The target is a Roadblock/LC7 domain-containing protein from a candidate division NC10 bacterium.

Target sequence: MTMAEAQIPSEPTASPEATTPRGSRAQAFRETVFELIRLDGVRGGLIVTPDGLVITAELPPRFPVEALAALAATLGRELELGATRLERGAFRTAMFSADDGTVFVGGSPVGYLTLVADRNVNAEAVRAALGRAVDRLRGTWRNAGAA

Starting binder, a 94-residue helical minibinder: GKEELKKIMKDLEEYANELEERVKKVAKNNKKQQKFYERRLKEKDELLKKFKEAFEKNDKEKMEEVIFKMEILITILEFFLMEDEPKALAEEAQ

The two are predicted to dock like this:
């Protein structure tokens, strides 16, 4: 992280970026959640910290937000631990399906991106979109921190 | 070098302090948010301690790791404020 004039596409700065624009990562996370919940068949989503605090939630009014958050935090921690134990690197995405729908979980530096979807959702499309979102959000971090 | 990393960490610390004061104000009447604030405050203090130790050992890789974790903490605080600070301010205006 360094002081820089601007991150311009046409010409790299002579010096690395000194600081990340304040709030830009948080805004990117919020925009990403909004994009994902608009996918066909997705009913909503949330971000939860590994210790179970809901950072944001966009879910139907009767949806059990606290239960989903607790589940996502528990699963995310265990999947991250499992990926480490199996020497597979950082946890990226997982999904599980029940009779009435599918839950998707993505790893991110701030917590677990969690989506809930209808039983007839195109699960491959949602998982792929979630994976790309995880990669993009992680990329935002490395670019801002490294520059 | 390590002096550049120290300047970066100092800037992050100052910003995190400002965010935590705003979070403290938002959280004052909500027990769950008070626990969030207290945990984030403890995490910041632990990161500052780890950075100082890494600086004394001239451990550049550890300093960069701690800076990365401080940036994560800052983003969590920013996200909390984006979601809850406007609500708290609207409630005070009533």
């Amino acid at each position: 992280m360094t002081m820089a004039e601007a991150q311009i596409p046409s010409e790299p700065t002579a010096s690395p970026e000194a600081t990340t624009p304040r709030g830009s990562r948080a805004q990117a996370f919020r925009e990403t959640v909004f994009e994902l919940i608009r996918l066909d068949g997705v009913r909503g989503g949330l971000i939860v910290t590994p210790d179970g605090l809901v950072i944001t939630a966009e879910l139907p009014p009767r949806f059990p937000v606290e239960a989903l958050a607790a589940l996502a935090a528990t699963l995310g921690r265990e999947l991250e631990l499992g990926a480490t134990r199996l020497e597979r690197g950082a946890f990226r995405t997982a999904m599980f399906s029940a009779d009435d729908g599918t839950v998707f979980v993505g790893g991110s530096p701030v917590g677990y991106l969690t989506l809930v979807a209808d039983r007839n959702v195109n699960a491959e499309a949602v998982r792929a979109a979630l994976g790309r979102a995880v990669d993009r959000l992680r990329g935002t971090w490395r670019n801002a921190g490294a520059a | 070098g390590k002096e550049e990393l120290k300047k970066i960490m100092k800037d992050l610390e100052e910003y995190a302090n400002e965010l935590e004061e705003r979070v403290k104000k938002v959280a004052k009447n909500n027990k769950k948010q008070q626990k969030f604030y207290e945990r984030r405050l403890k995490e910041k203090d632990e990161l500052l301690k780890k950075f100082k130790e890494a600086f004394e050992k001239n451990d550049k890789e550890k300093m960069e790791e701690v800076i990365f974790k401080m940036e994560i903490l800052i983003t969590i605080l920013e996200f909390f404020l984006m979601e809850d600070e406007p609500k708290a301010l609207a409630e005070e205006a009533q």

The site combines a largely nonpolar patch (target A26, F29, I55, P109, V110 and W141) with charged neighbors, including R25, R30, D51 and E66. Binder helix 3 lies across the patch, helix 2 meets the target's D51 loop, and helix 1 touches target R22. All structures and binding outcomes here are computed, not measured.

Mutations are always in the binder, and each candidate is compared with the parent, the best design so far.

## Candidate 1: E4K/E78K

Built from the starting design, E4K/E78K is predicted to be a far weaker binder. Binder E4 has no steady contact in the parent, while E78 hydrogen-bonds to the backbone of target G23. The candidate cannot be placed reliably on the target. Lysine cannot accept a hydrogen bond as glutamate does, which may explain the loss.

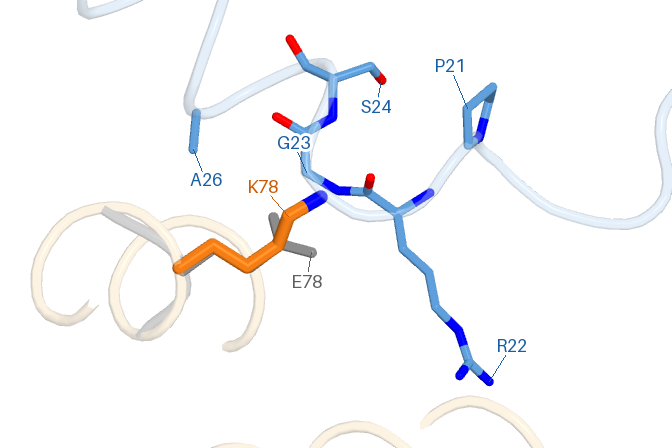
E78K laid onto the parent's pose near target R22, G23 and A26, with the old side chain gray, the new one orange and target residues blue. These views use one predicted model apiece and draw its polar contacts as dashes; the text goes by what most predictions agree on, which may be fewer bonds.

## Candidate 2: E4K/F79L

Compared with the parent, E4K/F79L is predicted to enhance affinity greatly. Binder L79 keeps phenylalanine's contacts with target F29, R30 and I55, and trades I47 and T56 for A26 and V110. Binder K4 gains a salt bridge to target E17. A better nonpolar fit, the new charge pair or both could be responsible. This becomes the parent.

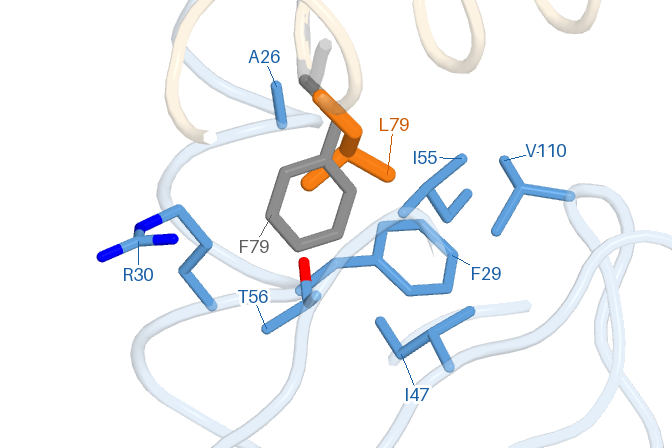
F79L among target A26, F29, R30, I47, I55, T56 and V110.

## Candidate 3: E65I/E83D

Should E65I/E83D be made, recognition is expected to deteriorate. Binder position 65 has no steady contact either way. D83 retains the salt bridge to target R30, but the pose shifts, perhaps to accommodate the shorter side chain. The parent stays.

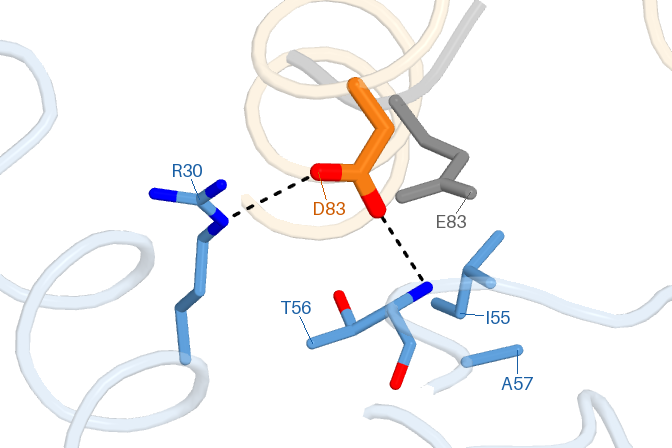
E83D beside target R30, I55, T56 and A57.

## Candidate 4: E18R/L79A

The E18R/L79A candidate is modelled as much weaker than its parent. Binder A79 reaches only target I55, probably leaving the pocket underfilled, and R18 brings a positive charge close to target R22. Either could hurt, despite a new contact between binder M82 and target G23. Neither mutation is kept.

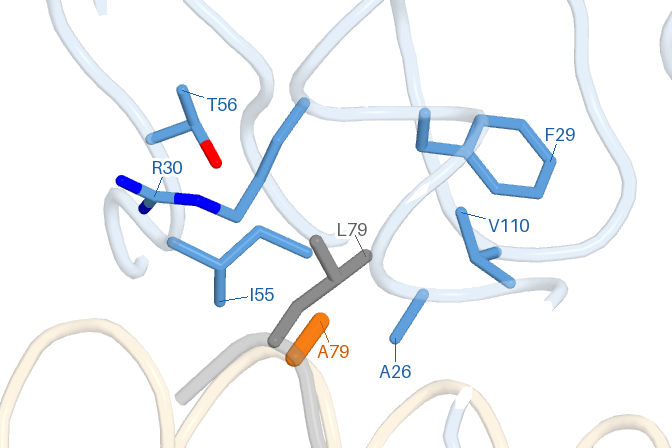
L79A among target A26, F29, R30, I55 and V110.

## Candidate 5: E83Q/D84Y

E83Q/D84Y is predicted to enhance affinity over the parent. Binder Q83 gives up the salt bridge to target R30 and rests against I55 and T56. Position 84, previously without a steady partner, now lays a tyrosine against target V54 and hydrogen-bonds to its backbone. The pose shifts, and binder K32 gains a hydrogen bond to the target G52 backbone. Together these gains appear to outweigh the lost charge pair, and both mutations carry forward.

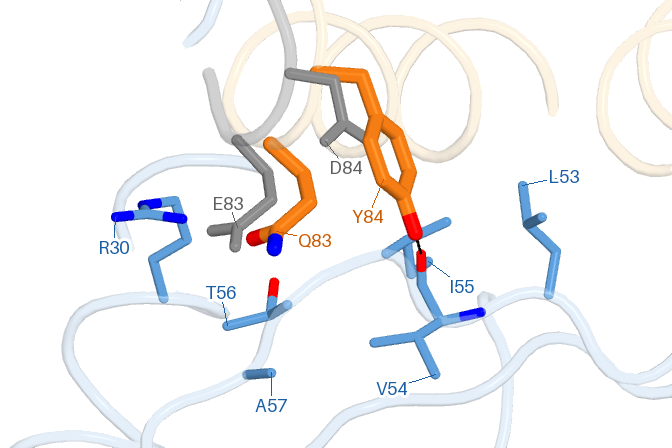
E83Q/D84Y near target R30, L53, V54, I55 and T56.

## Candidate 6: R40D/L79H

With R40D/L79H, predicted recognition deteriorates sharply. No reliable pose emerges, so any explanation rests on the parent. D40 replaces a salt bridge to target D51 with possible repulsion, while H79 puts a polar ring in leucine's mostly nonpolar pocket. The parent stays.

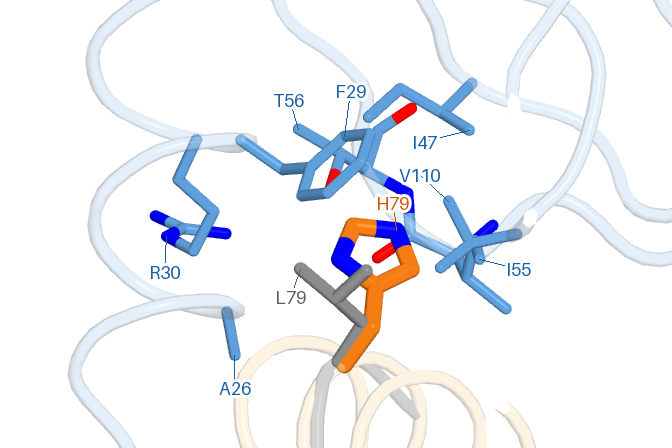
L79H laid onto the parent's pose among target A26, F29, I55 and V110.

## Candidate 7: E78L/L79R

Built from the same parent, E78L/L79R is computed to bind far more weakly. Its placement is uncertain. A leucine side chain cannot reproduce binder E78's hydrogen bond to target G23, and R79 would probably bury a charge near target F29, I55 and V110. Both are dropped.

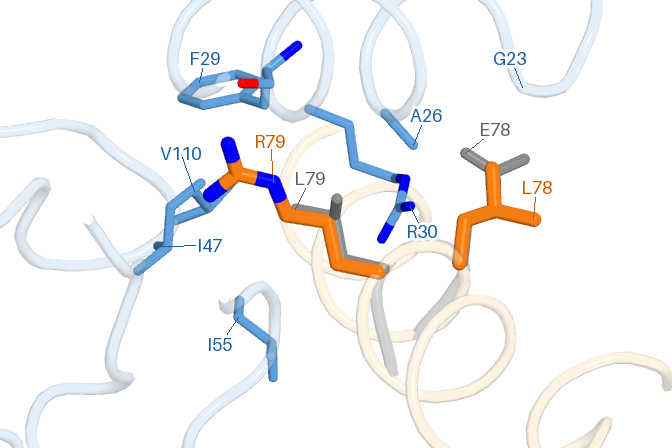
E78L/L79R laid onto the parent's pose near target G23, A26, F29, I55 and V110.

## Candidate 8: R39M/E78N

R39M/E78N is predicted to reduce affinity greatly. Binder M39 still touches target D51 but loses the salt bridge. The shorter N78 only grazes target G23 and A26, without the backbone hydrogen bond. Two polar interactions disappear together, so this candidate cannot separate their costs. The parent stays.

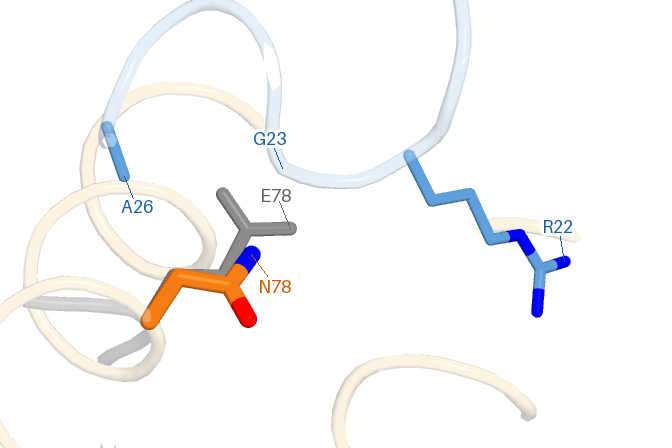
E78N beside target R22, G23 and A26.

## Candidate 9: R39H/E78N

Should R39H/E78N be made, recognition is expected to deteriorate severely. Binder H39 has no steady contact, and N78 touches target E17 instead of bonding to G23. The recurrence of E78N casts suspicion on it, although both candidates carrying it also lose R39. Neither mutation carries forward.

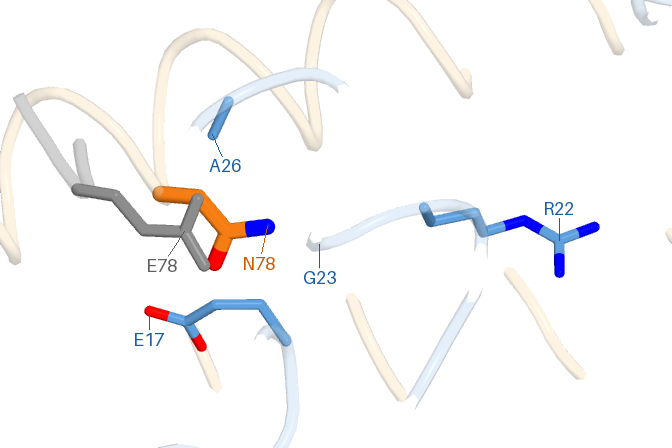
E78N with target E17, R22, G23 and A26.

## Candidate 10: Y15F/Q83R

Against the parent, Y15F/Q83R is modelled as the weaker binder. Binder F15 keeps the contact with target R22. R83 retains target I55, loses T56, and gains contact and a backbone hydrogen bond with V54, while binder Y84 adds target L53. These contacts do not readily explain the decline, though an arginine near target R30 may be unfavorable. The parent stays.

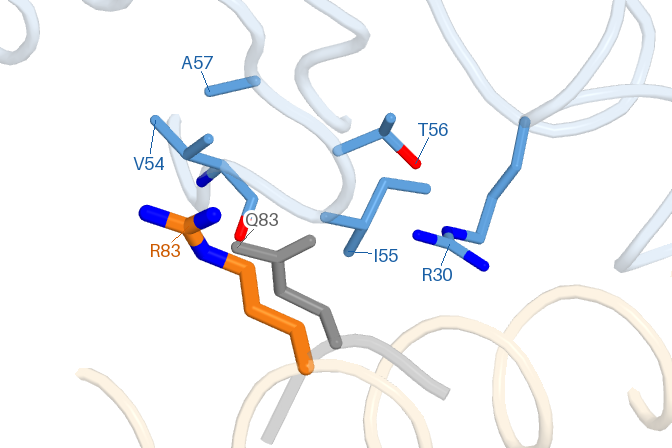
Q83R near target R30, V54, I55 and T56.

## Candidate 11: L12N/F68K

Compared with the parent, L12N/F68K is predicted to enhance affinity. Binder position 12 makes no steady contact before or after. K68 lies against target W141, as phenylalanine does. Lysine can offer an aromatic ring both a hydrocarbon chain and a positive charge, but the unchanged partners leave the gain unexplained and neither mutation is isolated. This becomes the parent.

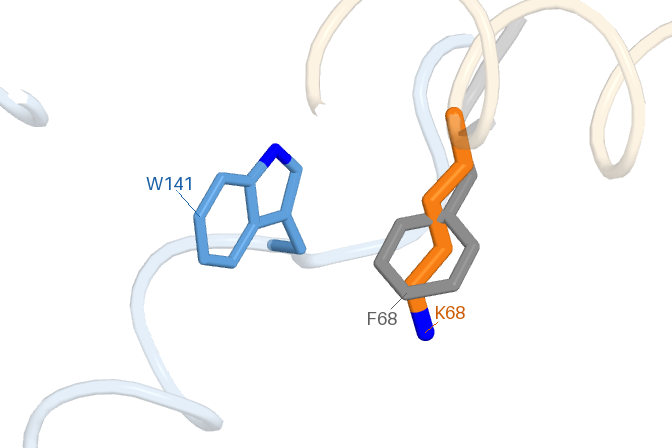
F68K beside target W141.

## Candidate 12: D11E/Y84N

With D11E/Y84N, recognition is expected to deteriorate. Either acid at binder position 11 only brushes target R22. N84 loses both tyrosine's packing and its backbone hydrogen bond at target V54, the likelier cause, even though binder I72 picks up target V110. The parent stays.

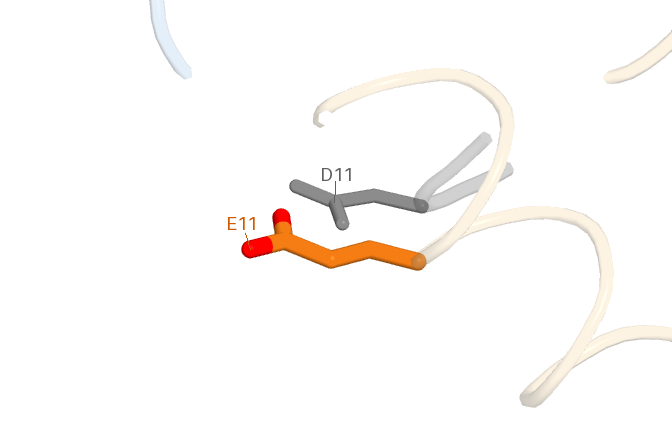
D11E, with no target residue close enough to be drawn.

## Candidate 13: E64I/L79E

The E64I/L79E candidate is predicted to be a far weaker binder than the parent. Binder position 64 touches target G145 either way. E79 keeps most of leucine's neighbors and hydrogen-bonds to target T56, but loses V110. Binder T75 and Q83 lose target F29 and T56 respectively, while binder K68 gains target A144. One hydrogen bond probably cannot repay the cost of removing a carboxylate from water. Both mutations are dropped.

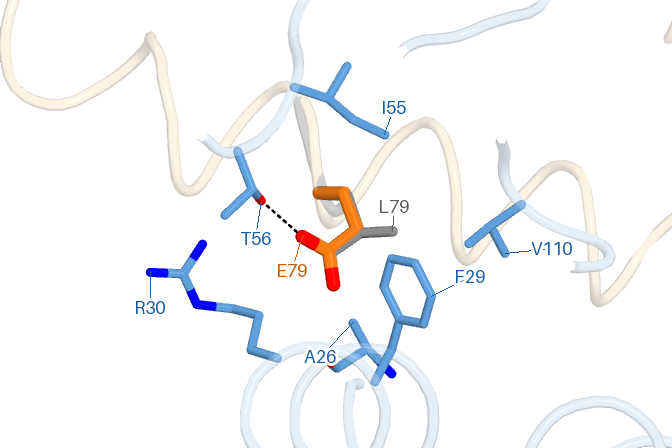
L79E among target A26, F29, R30, I55, T56 and V110.

## Candidate 14: R39S/I67F

R39S/I67F is predicted to roughly preserve affinity. Binder S39 loses the salt bridge and scarcely reaches target D51, and F67 loses isoleucine's contact with target A144. Unless the mutations offset each other, both interactions seem dispensable, which points to E78N as the main liability in candidates 8 and 9. The parent stays.

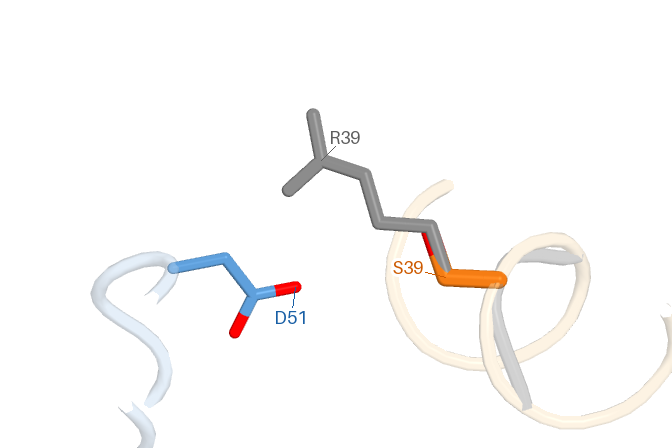
R39S near target D51, with the parent laid onto the new pose.

## Candidate 15: I67M/I72L

Should I67M/I72L be made, predicted recognition deteriorates. Binder M67 loses target A144. L72 keeps target P109 and W141 and adds V110, but binder K68 no longer touches W141. Since candidate 14 tolerates losing A144, altered packing around W141 is the more plausible cause. Neither mutation is kept.

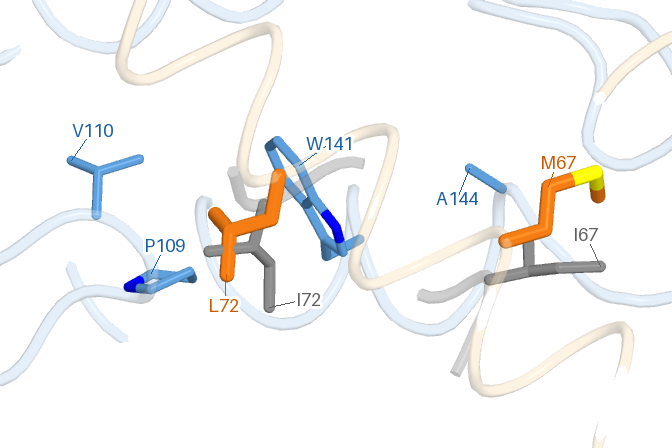
I67M/I72L near target P109, V110, W141 and A144.

## The resulting design

Candidate 11 is the best overall. It carries E4K/L12N/F68K/F79L/E83Q/D84Y and is predicted to bind far better than the start, with a confidently modelled interface.

Final sequence: GKEKLKKIMKDNEEYANELEERVKKVAKNNKKQQKFYERRLKEKDELLKKFKEAFEKNDKEKMEEVIKKMEILITILELFLMQYEPKALAEEAQ

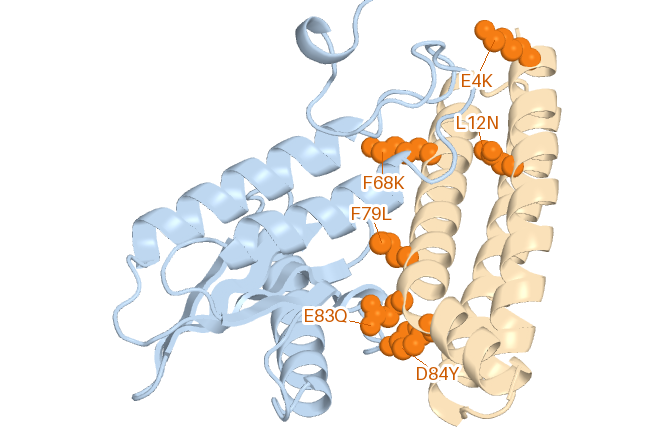
The final complex, with the target pale blue, the binder pale orange and side chains that differ from the start as orange spheres.

## What the predictions favor

The predictions favor a helix that covers the target's nonpolar patch with binder I72, T75, I76 and L79. Position 79 appears to want a medium-sized aliphatic side chain, since candidates with alanine, histidine, arginine or glutamate there all fare far worse. Next door, glutamate is favored at 78, where it reaches the target G23 backbone.

Further along, the models prefer neutral Q83 against target I55 and T56, paired with Y84 at target V54. Around target W141, they favor keeping binder I72 and K68, the latter introduced alongside N12. On helix 2, binder K32 and R40 pair with target E66 and D51, and binder F36 covers target L53, while binder R39 seems replaceable.

Because every candidate changes two residues, these preferences are inferences. They advise against underfilling the pocket at binder position 79 or putting polar groups in it, replacing E78, shrinking Y84, and disturbing the packing around target W141.